Researcher: The target is a bacterial AraC effector-binding domain-containing protein, or possibly one domain of it: MQTYTVINKPTIFLIGIQCRTSNAPEEGSRDIPRLWEKFYTEDIINQIPHKCSQEIMALYCDYEGDYTQPYSCVIGCPVSSLEQIPDGMVAKVIPEGSYAVFSAIGEHPQSLIETWGKIWQTPLKRTYTGDYEVYGEKFFSDSAKEVSVFIAIE

The starting design is an 88-residue minibinder: DEEEDRRLLLFVARGVRLYRRYRDDLPARPAAFFFFDGDEYFFDPDDLELRSPRRGRFRFRLDDDGRATLYREDDDGRYRAVATERVD

Predicted complex (target, then binder):
């Protein structure tokens, strides 16, 4: 019984580190944690210029079709300018549009696993133009672990 | 210590069981990192490998009979069991 809210979001500029992966066994389950490990151990967050916030975003984009096909994962921060892109990083433009927003609330990562499982089972008119997780103050708070998941829809 | 490793094992076991439930229906990838007792862990739930910047590498095993074992890589590159529990 997962509910979601539909909202309209303005364009978001994102700078971060990227990998190309898929949901096939032993691909995303290896590639994505290694991208997160790099983000943390190389102190990437402090290398991103012009951050709009301290929020961390995990973007799934550049799909070759739908979630069953290869895509890019980008971990980074929303920024106000794309004029300076550090070596080894990429810039992405998350389109303005309608998003279904799911809230993963509870013990992490269990709540996020459940949320993604429900998203994949929910009949949404997904556009695959950029889907993302937001890790902000609600995630880092000891009292309310929340990750917001934004799914691009028609 | 042994108590901390036992708590980590039980935490990972819950995540693995949940991941496998959804993976069989649809692939799930959101278990990529977590915090536990003030440490960061990066987790590959298919290969059952954990990496922590401070604590090094772990491997996890969940047997068909519900027995889970957490292994930690030592300085020689060998994995040694640091916790085992029944989790079914």
């Amino acid at each position: 019984m997962q509910t979601y809210t539909v909202i309209n979001k303005p364009t978001i500029f994102l700078i971060g580190i990227q990998c190309r992966t898929s949901n096939a066994p032993e691909e995303g389950s290896r590639d994505i944690p290694r991208l997160w490990e790099k983000f943390y151990t190389e102190d990437i967050i402090n290398q991103i210029p012009h951050k709009c916030s301290q929020e961390i975003m995990a973007l799934y984009c550049d799909y070759e079709g739908d979630y069953t096909q290869p895509y890019s994962c980008v971990i980074g921060c929303p920024v106000s300018s794309l004029e300076q892109i550090p070596d080894g990083m990429v810039a992405k433009v998350i389109p303005e549009g309608s998003y279904a927003v799911f809230s993963a609330i509870g013990e992490h990562p269990q709540s996020l696993i459940e949320t993604w499982g429900k998203i994949w089972q929910t009949p949404l008119k997904r556009t695959y133009t950029g889907d993302y997780e937001v890790y902000g103050e609600k995630f880092f708070s000891d009292s309310a672990k929340e990750v917001s998941v934004f799914i691009a829809i028609e | 210590d042994e108590e901390e490793d036992r708590r980590l094992l039980l935490f990972v076991a819950r995540g693995v069981r949940l991941y496998r439930r959804y993976r069989d229906d649809l692939p799930a990838r959101p278990a990529a990192f977590f915090f536990f007792d003030g440490d960061e862990y990066f987790f590959d739930p298919d290969d059952l490998e954990l990496r922590s910047p401070r604590r090094g590498r772990f491997r996890f095993r969940l047997d068909d009979d519900g027995r889970a074992t957490l292994y930690r890589e030592d300085d020689d590159g060998r994995y040694r069991a640091v916790a085992t529990e029944r989790v079914d």

How does it sit?

Modeller: All structures and outcomes here are computed, without experimental confirmation. The binder's first helix lies along the target from E107 to G117. The following loop reaches target Y60, Y71 and W120, while the binder's strands meet target W36, E37, Y40 and F139.

Researcher: What does G15I do in the first helix?

Modeller: It is predicted to bind more tightly and becomes the incumbent, the design that further mutations build on. Glycine only grazes target Q110 and I113, whereas isoleucine rests against target P109. The added hydrophobic bulk probably fills a gap, and replacing glycine may steady the helix.

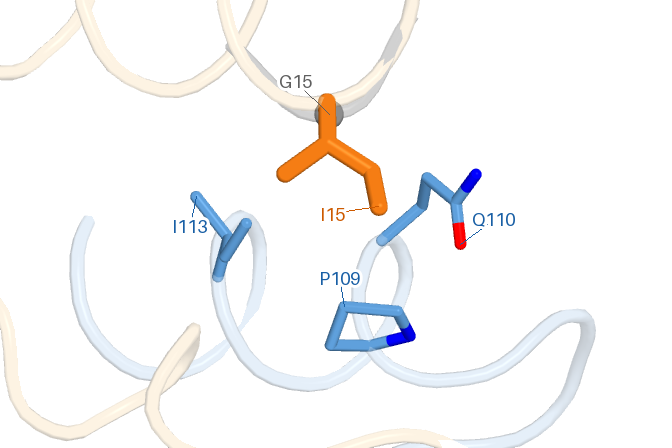
G15I, with the old residue gray, the new one orange, and target P109, Q110 and I113 blue. Here and below, any dashes link polar atoms that lie close in one sampled model; a bond that most other predictions lack is treated as absent in the text.

Researcher: And F11Y, one turn earlier?

Modeller: It ranks about level, so F11 stays. Tyrosine keeps contact with target E107 and trades packing against P109 and Q110 for a hydrogen bond to the target's H108 backbone, apparently an even exchange.

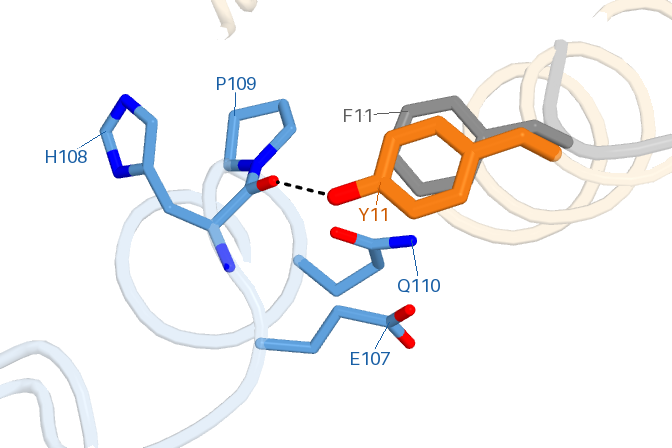
F11Y beside target E107, H108, P109 and Q110.

Researcher: What about D25R+A32Q in the loop?

Modeller: Predicted binding hardly changes, and the incumbent stands. Neither residue at 25 holds a steady contact. Glutamine at 32 loses target P33 but hydrogen-bonds to target W36, Y60, E133 and Y135. The cost of stripping water from its amide may offset those bonds.

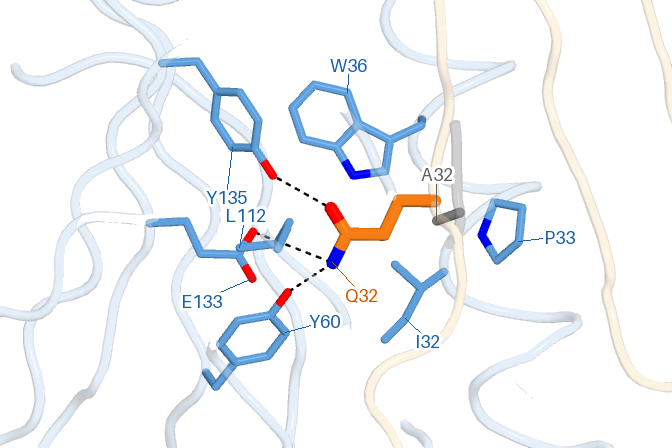
A32Q among target I32, P33, W36, Y60, E133 and Y135.

Researcher: How does D25G+F42L fare?

Modeller: This mutant is a far poorer predicted binder and is dropped. On the second strand, leucine at 42 keeps target W36 and E37 but no longer reaches Y40. Losing the broad aromatic ring may be responsible, though glycine at 25, still without steady contact, could also loosen the loop.

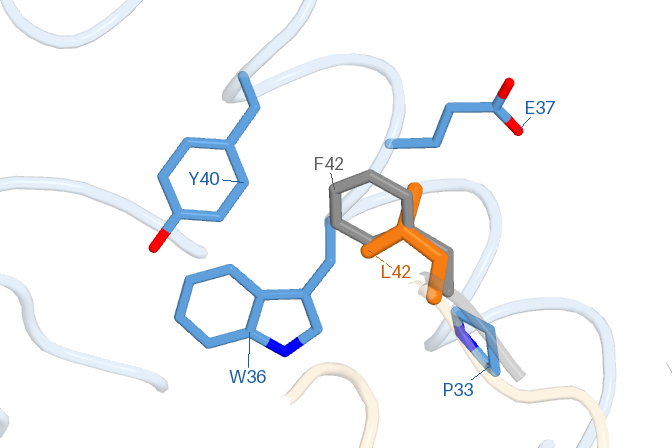
F42L with target P33, W36, E37 and Y40.

Researcher: And F33Q, on the first strand?

Modeller: It ranks far lower, so F33 stays. Glutamine preserves the backbone hydrogen bond to target H108 and contact with W36, but loses target Y135 and F139. Binder F35 also loses target F139. A polar amide seems ill suited to this aromatic patch.

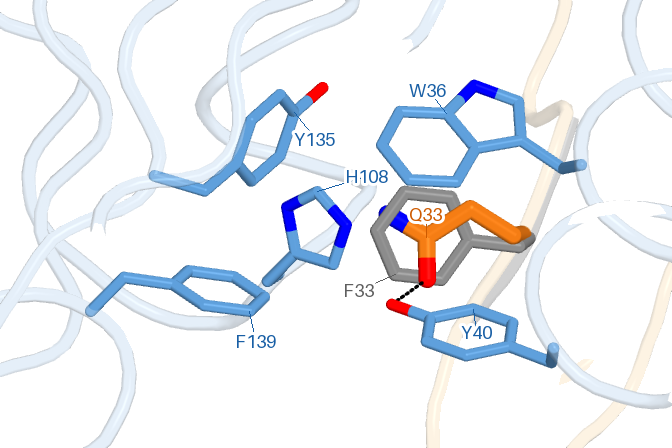
F33Q with target W36, H108, Y135 and F139.

Researcher: What comes of L18R+R51F?

Modeller: The pair is computed to be unfavorable and is discarded. Arginine at helix position 18 gains a salt bridge with target E114. On the third strand, phenylalanine at 51 removes a like charge near target R34 but sacrifices the salt bridge to target E37. Binder P30 loses packing too. The cost cannot be assigned to either mutation alone.

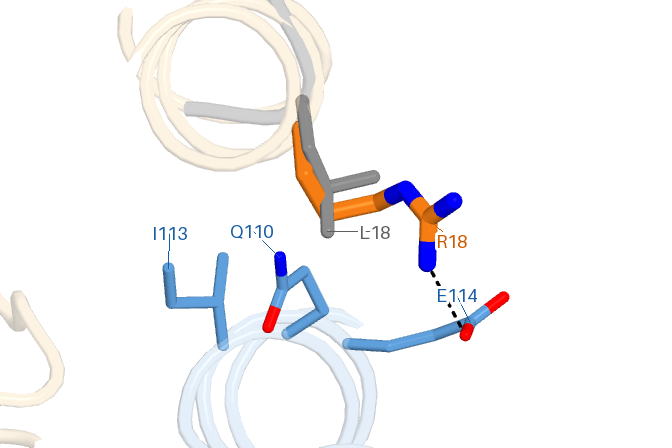
L18R beside target Q110, I113 and E114.

Researcher: What about R14P+F35M?

Modeller: The ranking is about unchanged, and neither is kept. Proline removes the helix's salt bridge to target E107, and methionine gives up the first strand's contacts from position 35 to target F139 and F140. These interactions seem dispensable, though the contacts don't explain why.

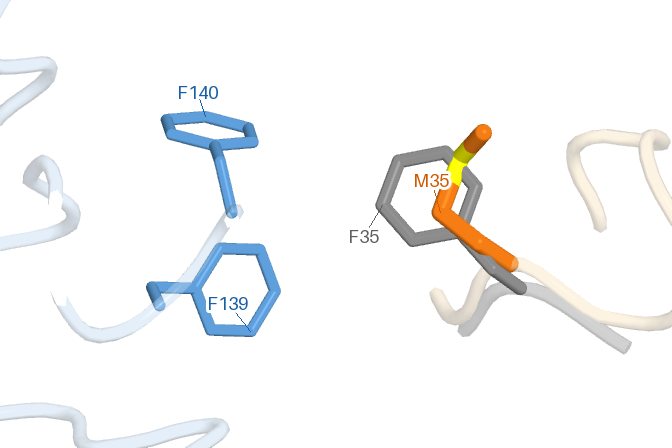
F35M with target F139 and F140.

Researcher: And E40Q, on the second strand?

Modeller: It is computed to be neutral, so E40 remains. Both side chains lie against target Y40, suggesting that this contact doesn't need the charge.

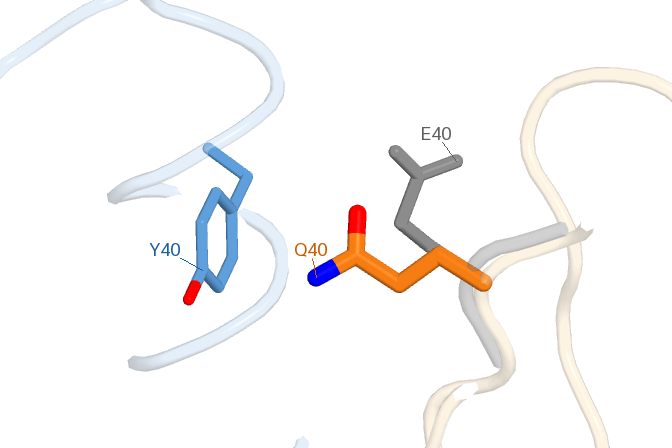
E40Q next to target Y40.

Researcher: How does L26W+P53L compare?

Modeller: It ranks alongside the incumbent, which stays. Tryptophan at loop position 26 keeps target W120 and swaps G117 for Q121, while binder P30 loses packing. In another loop, position 53 touches target T41 either way. The extra bulk brings no evident benefit.

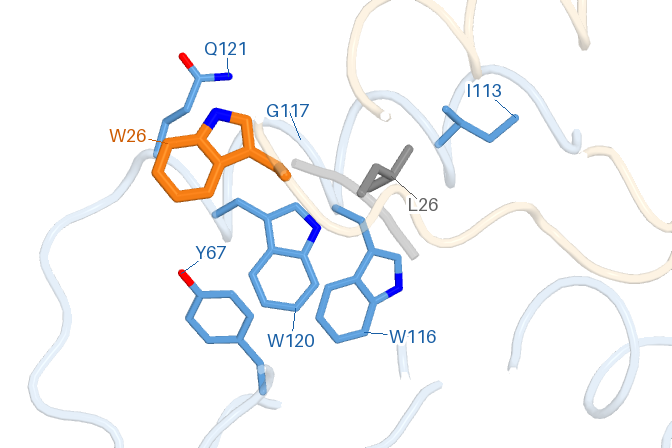
L26W near target G117, W120 and Q121.

Researcher: What does L26A+P30A do?

Modeller: This mutant is a better predicted binder and becomes the incumbent. Alanine at 26 only skims target G117 and W120, where leucine packs. Alanine at 30 keeps target L112 and I113 but releases W116. Binder P27 now meets target W116, and binder R29 gains a hydrogen bond to target N23. The smaller residues may let the loop settle better, but neither can be credited separately.

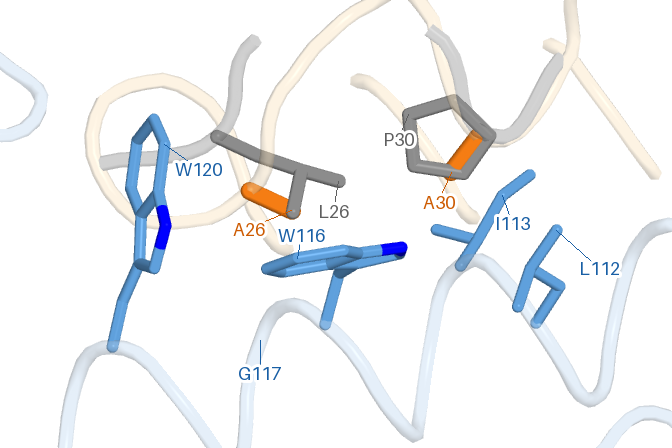
L26A+P30A with target L112, I113, W116, G117 and W120.

Researcher: And R29H, in that same loop?

Modeller: Predicted binding is much the same, so R29 stays. Histidine retains packing against target I32, Y60 and W116, and hydrogen-bonds to Y60 in place of target N23 and Y71. The site seems to accept either arrangement.

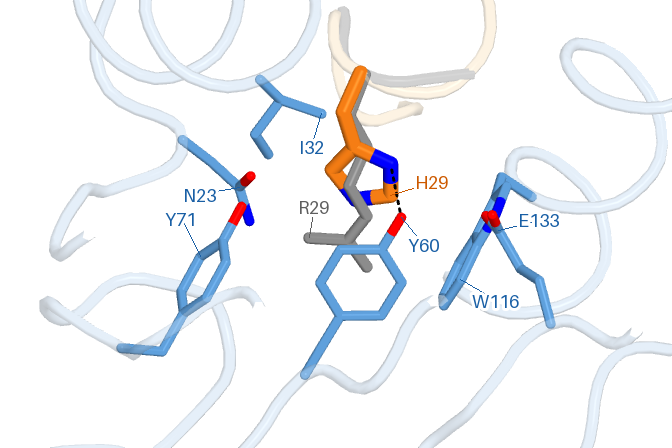
R29H among target N23, I32, Y60, Y71 and W116.

Researcher: What happens with F43M+D46P?

Modeller: It is predicted to bind far more weakly and is set aside. Strand position 43 scarcely reaches the target with either residue. Proline at loop position 46 cannot keep aspartate's hydrogen bond to target S29, and binder D44 loses its own bond to that serine. These losses may matter, as may a stiffened loop or an effect of methionine on the binder's fold.

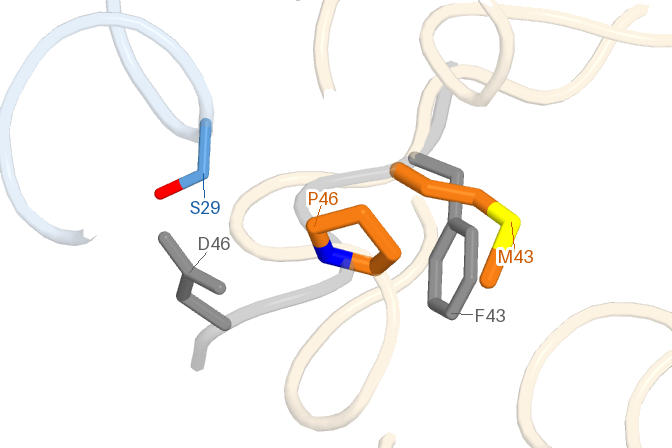
F43M+D46P near target S29, with the old binder laid onto the new pose.

Researcher: How about F11Y+Y22L in the helix?

Modeller: The pair makes no real difference to the ranking and isn't adopted. Tyrosine at 11 again exchanges target P109 for the H108 backbone bond. Leucine at 22 largely withdraws from target E114 and G117. Since F11Y alone is also neutral, the ring at 22 looks dispensable.

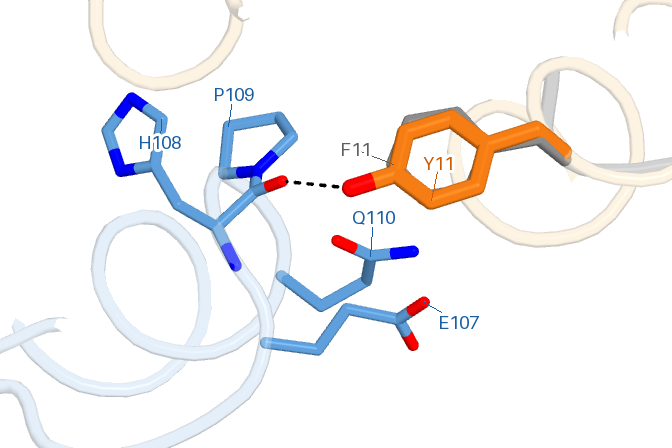
F11Y with target E107, H108 and P109.

Researcher: And L18T?

Modeller: It is an equally good predicted binder, roughly, so L18 stays. Threonine touches the same target residues, Q110, I113 and E114, suggesting that a smaller, more polar side chain suffices.

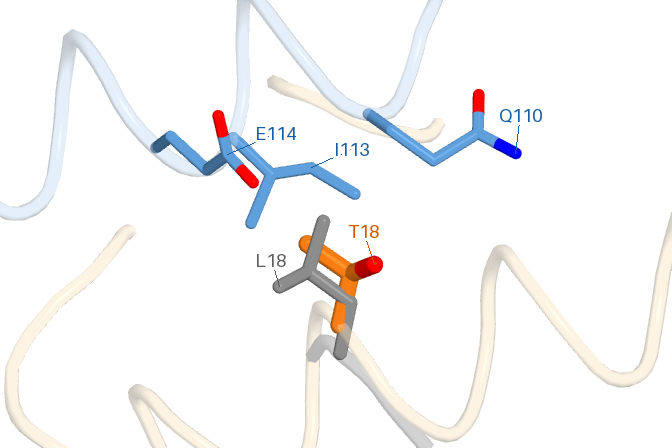
L18T beside target Q110, I113 and E114.

Researcher: What does D25V+R29H give?

Modeller: The computed effect is negligible, and the incumbent holds. Either residue at 25 merely brushes the target around W120. Histidine again keeps the packing at 29 and moves its hydrogen bonding to target Y60.

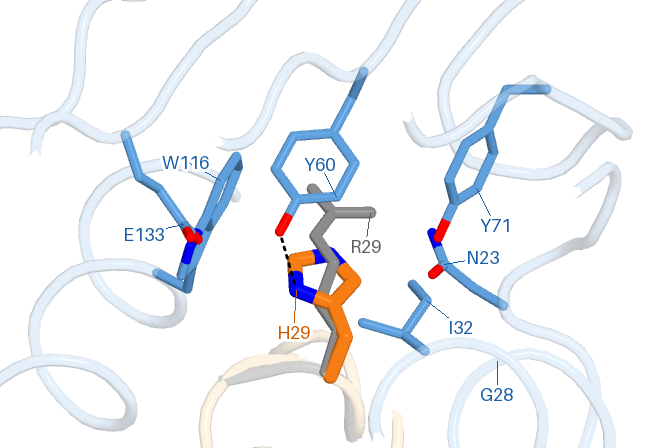
R29H with target N23, Y60, Y71 and W116.

Researcher: And F33L?

Modeller: It ranks about even, so F33 is retained. Leucine loses target F139 but keeps W36, Y40 and the backbone bond to target H108. Compared with glutamine on the earlier incumbent, this suggests that hydrophobicity matters more here than an aromatic ring or reaching target F139.

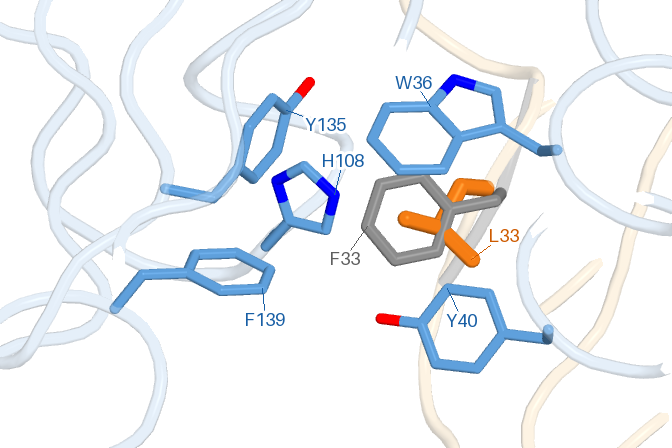
F33L with target W36, Y40, H108 and F139.

Researcher: Which design is best overall?

Modeller: The one carrying G15I+L26A+P30A, which ranks far higher than the start and has a confidently predicted interface: DEEEDRRLLLFVARIVRLYRRYRDDAPARAAAFFFFDGDEYFFDPDDLELRSPRRGRFRFRLDDDGRATLYREDDDGRYRAVATERVD

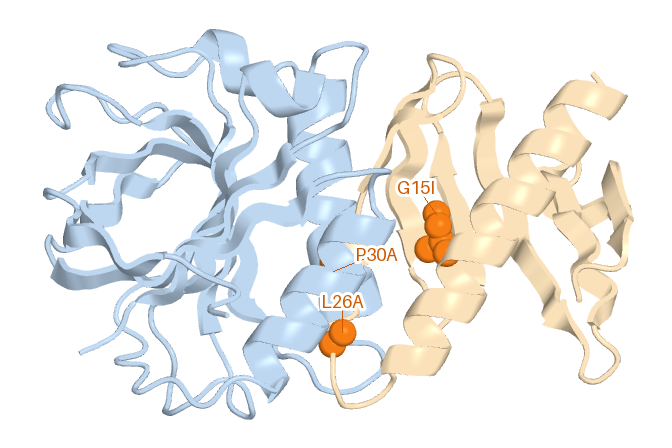
The final complex, with the target pale blue, the binder pale orange, and the G15I, L26A and P30A side chains as orange spheres.

Researcher: So what does this target want from a binder?

Modeller: The predictions favor a hydrophobic side chain at binder position 15 against target P109, and small residues at 26 and 30 together, with the loop lying against target L112, I113 and W116. They favor a nonpolar residue at 33 beside target W36, and accept arginine or histidine at 29 for packing and hydrogen bonding. An aromatic at 42 reaching target Y40 and a hydrogen-bonding residue at 46 for target S29 probably help carry the interface, though that evidence comes from paired mutations.

They disfavor glutamine at 33 and the combinations D25G+F42L, F43M+D46P and L18R+R51F. Binder positions 11, 14, 22, 35, 40 and 53 tolerate the substitutions tried, and extra hydrogen bonds alone do not guarantee tighter predicted binding.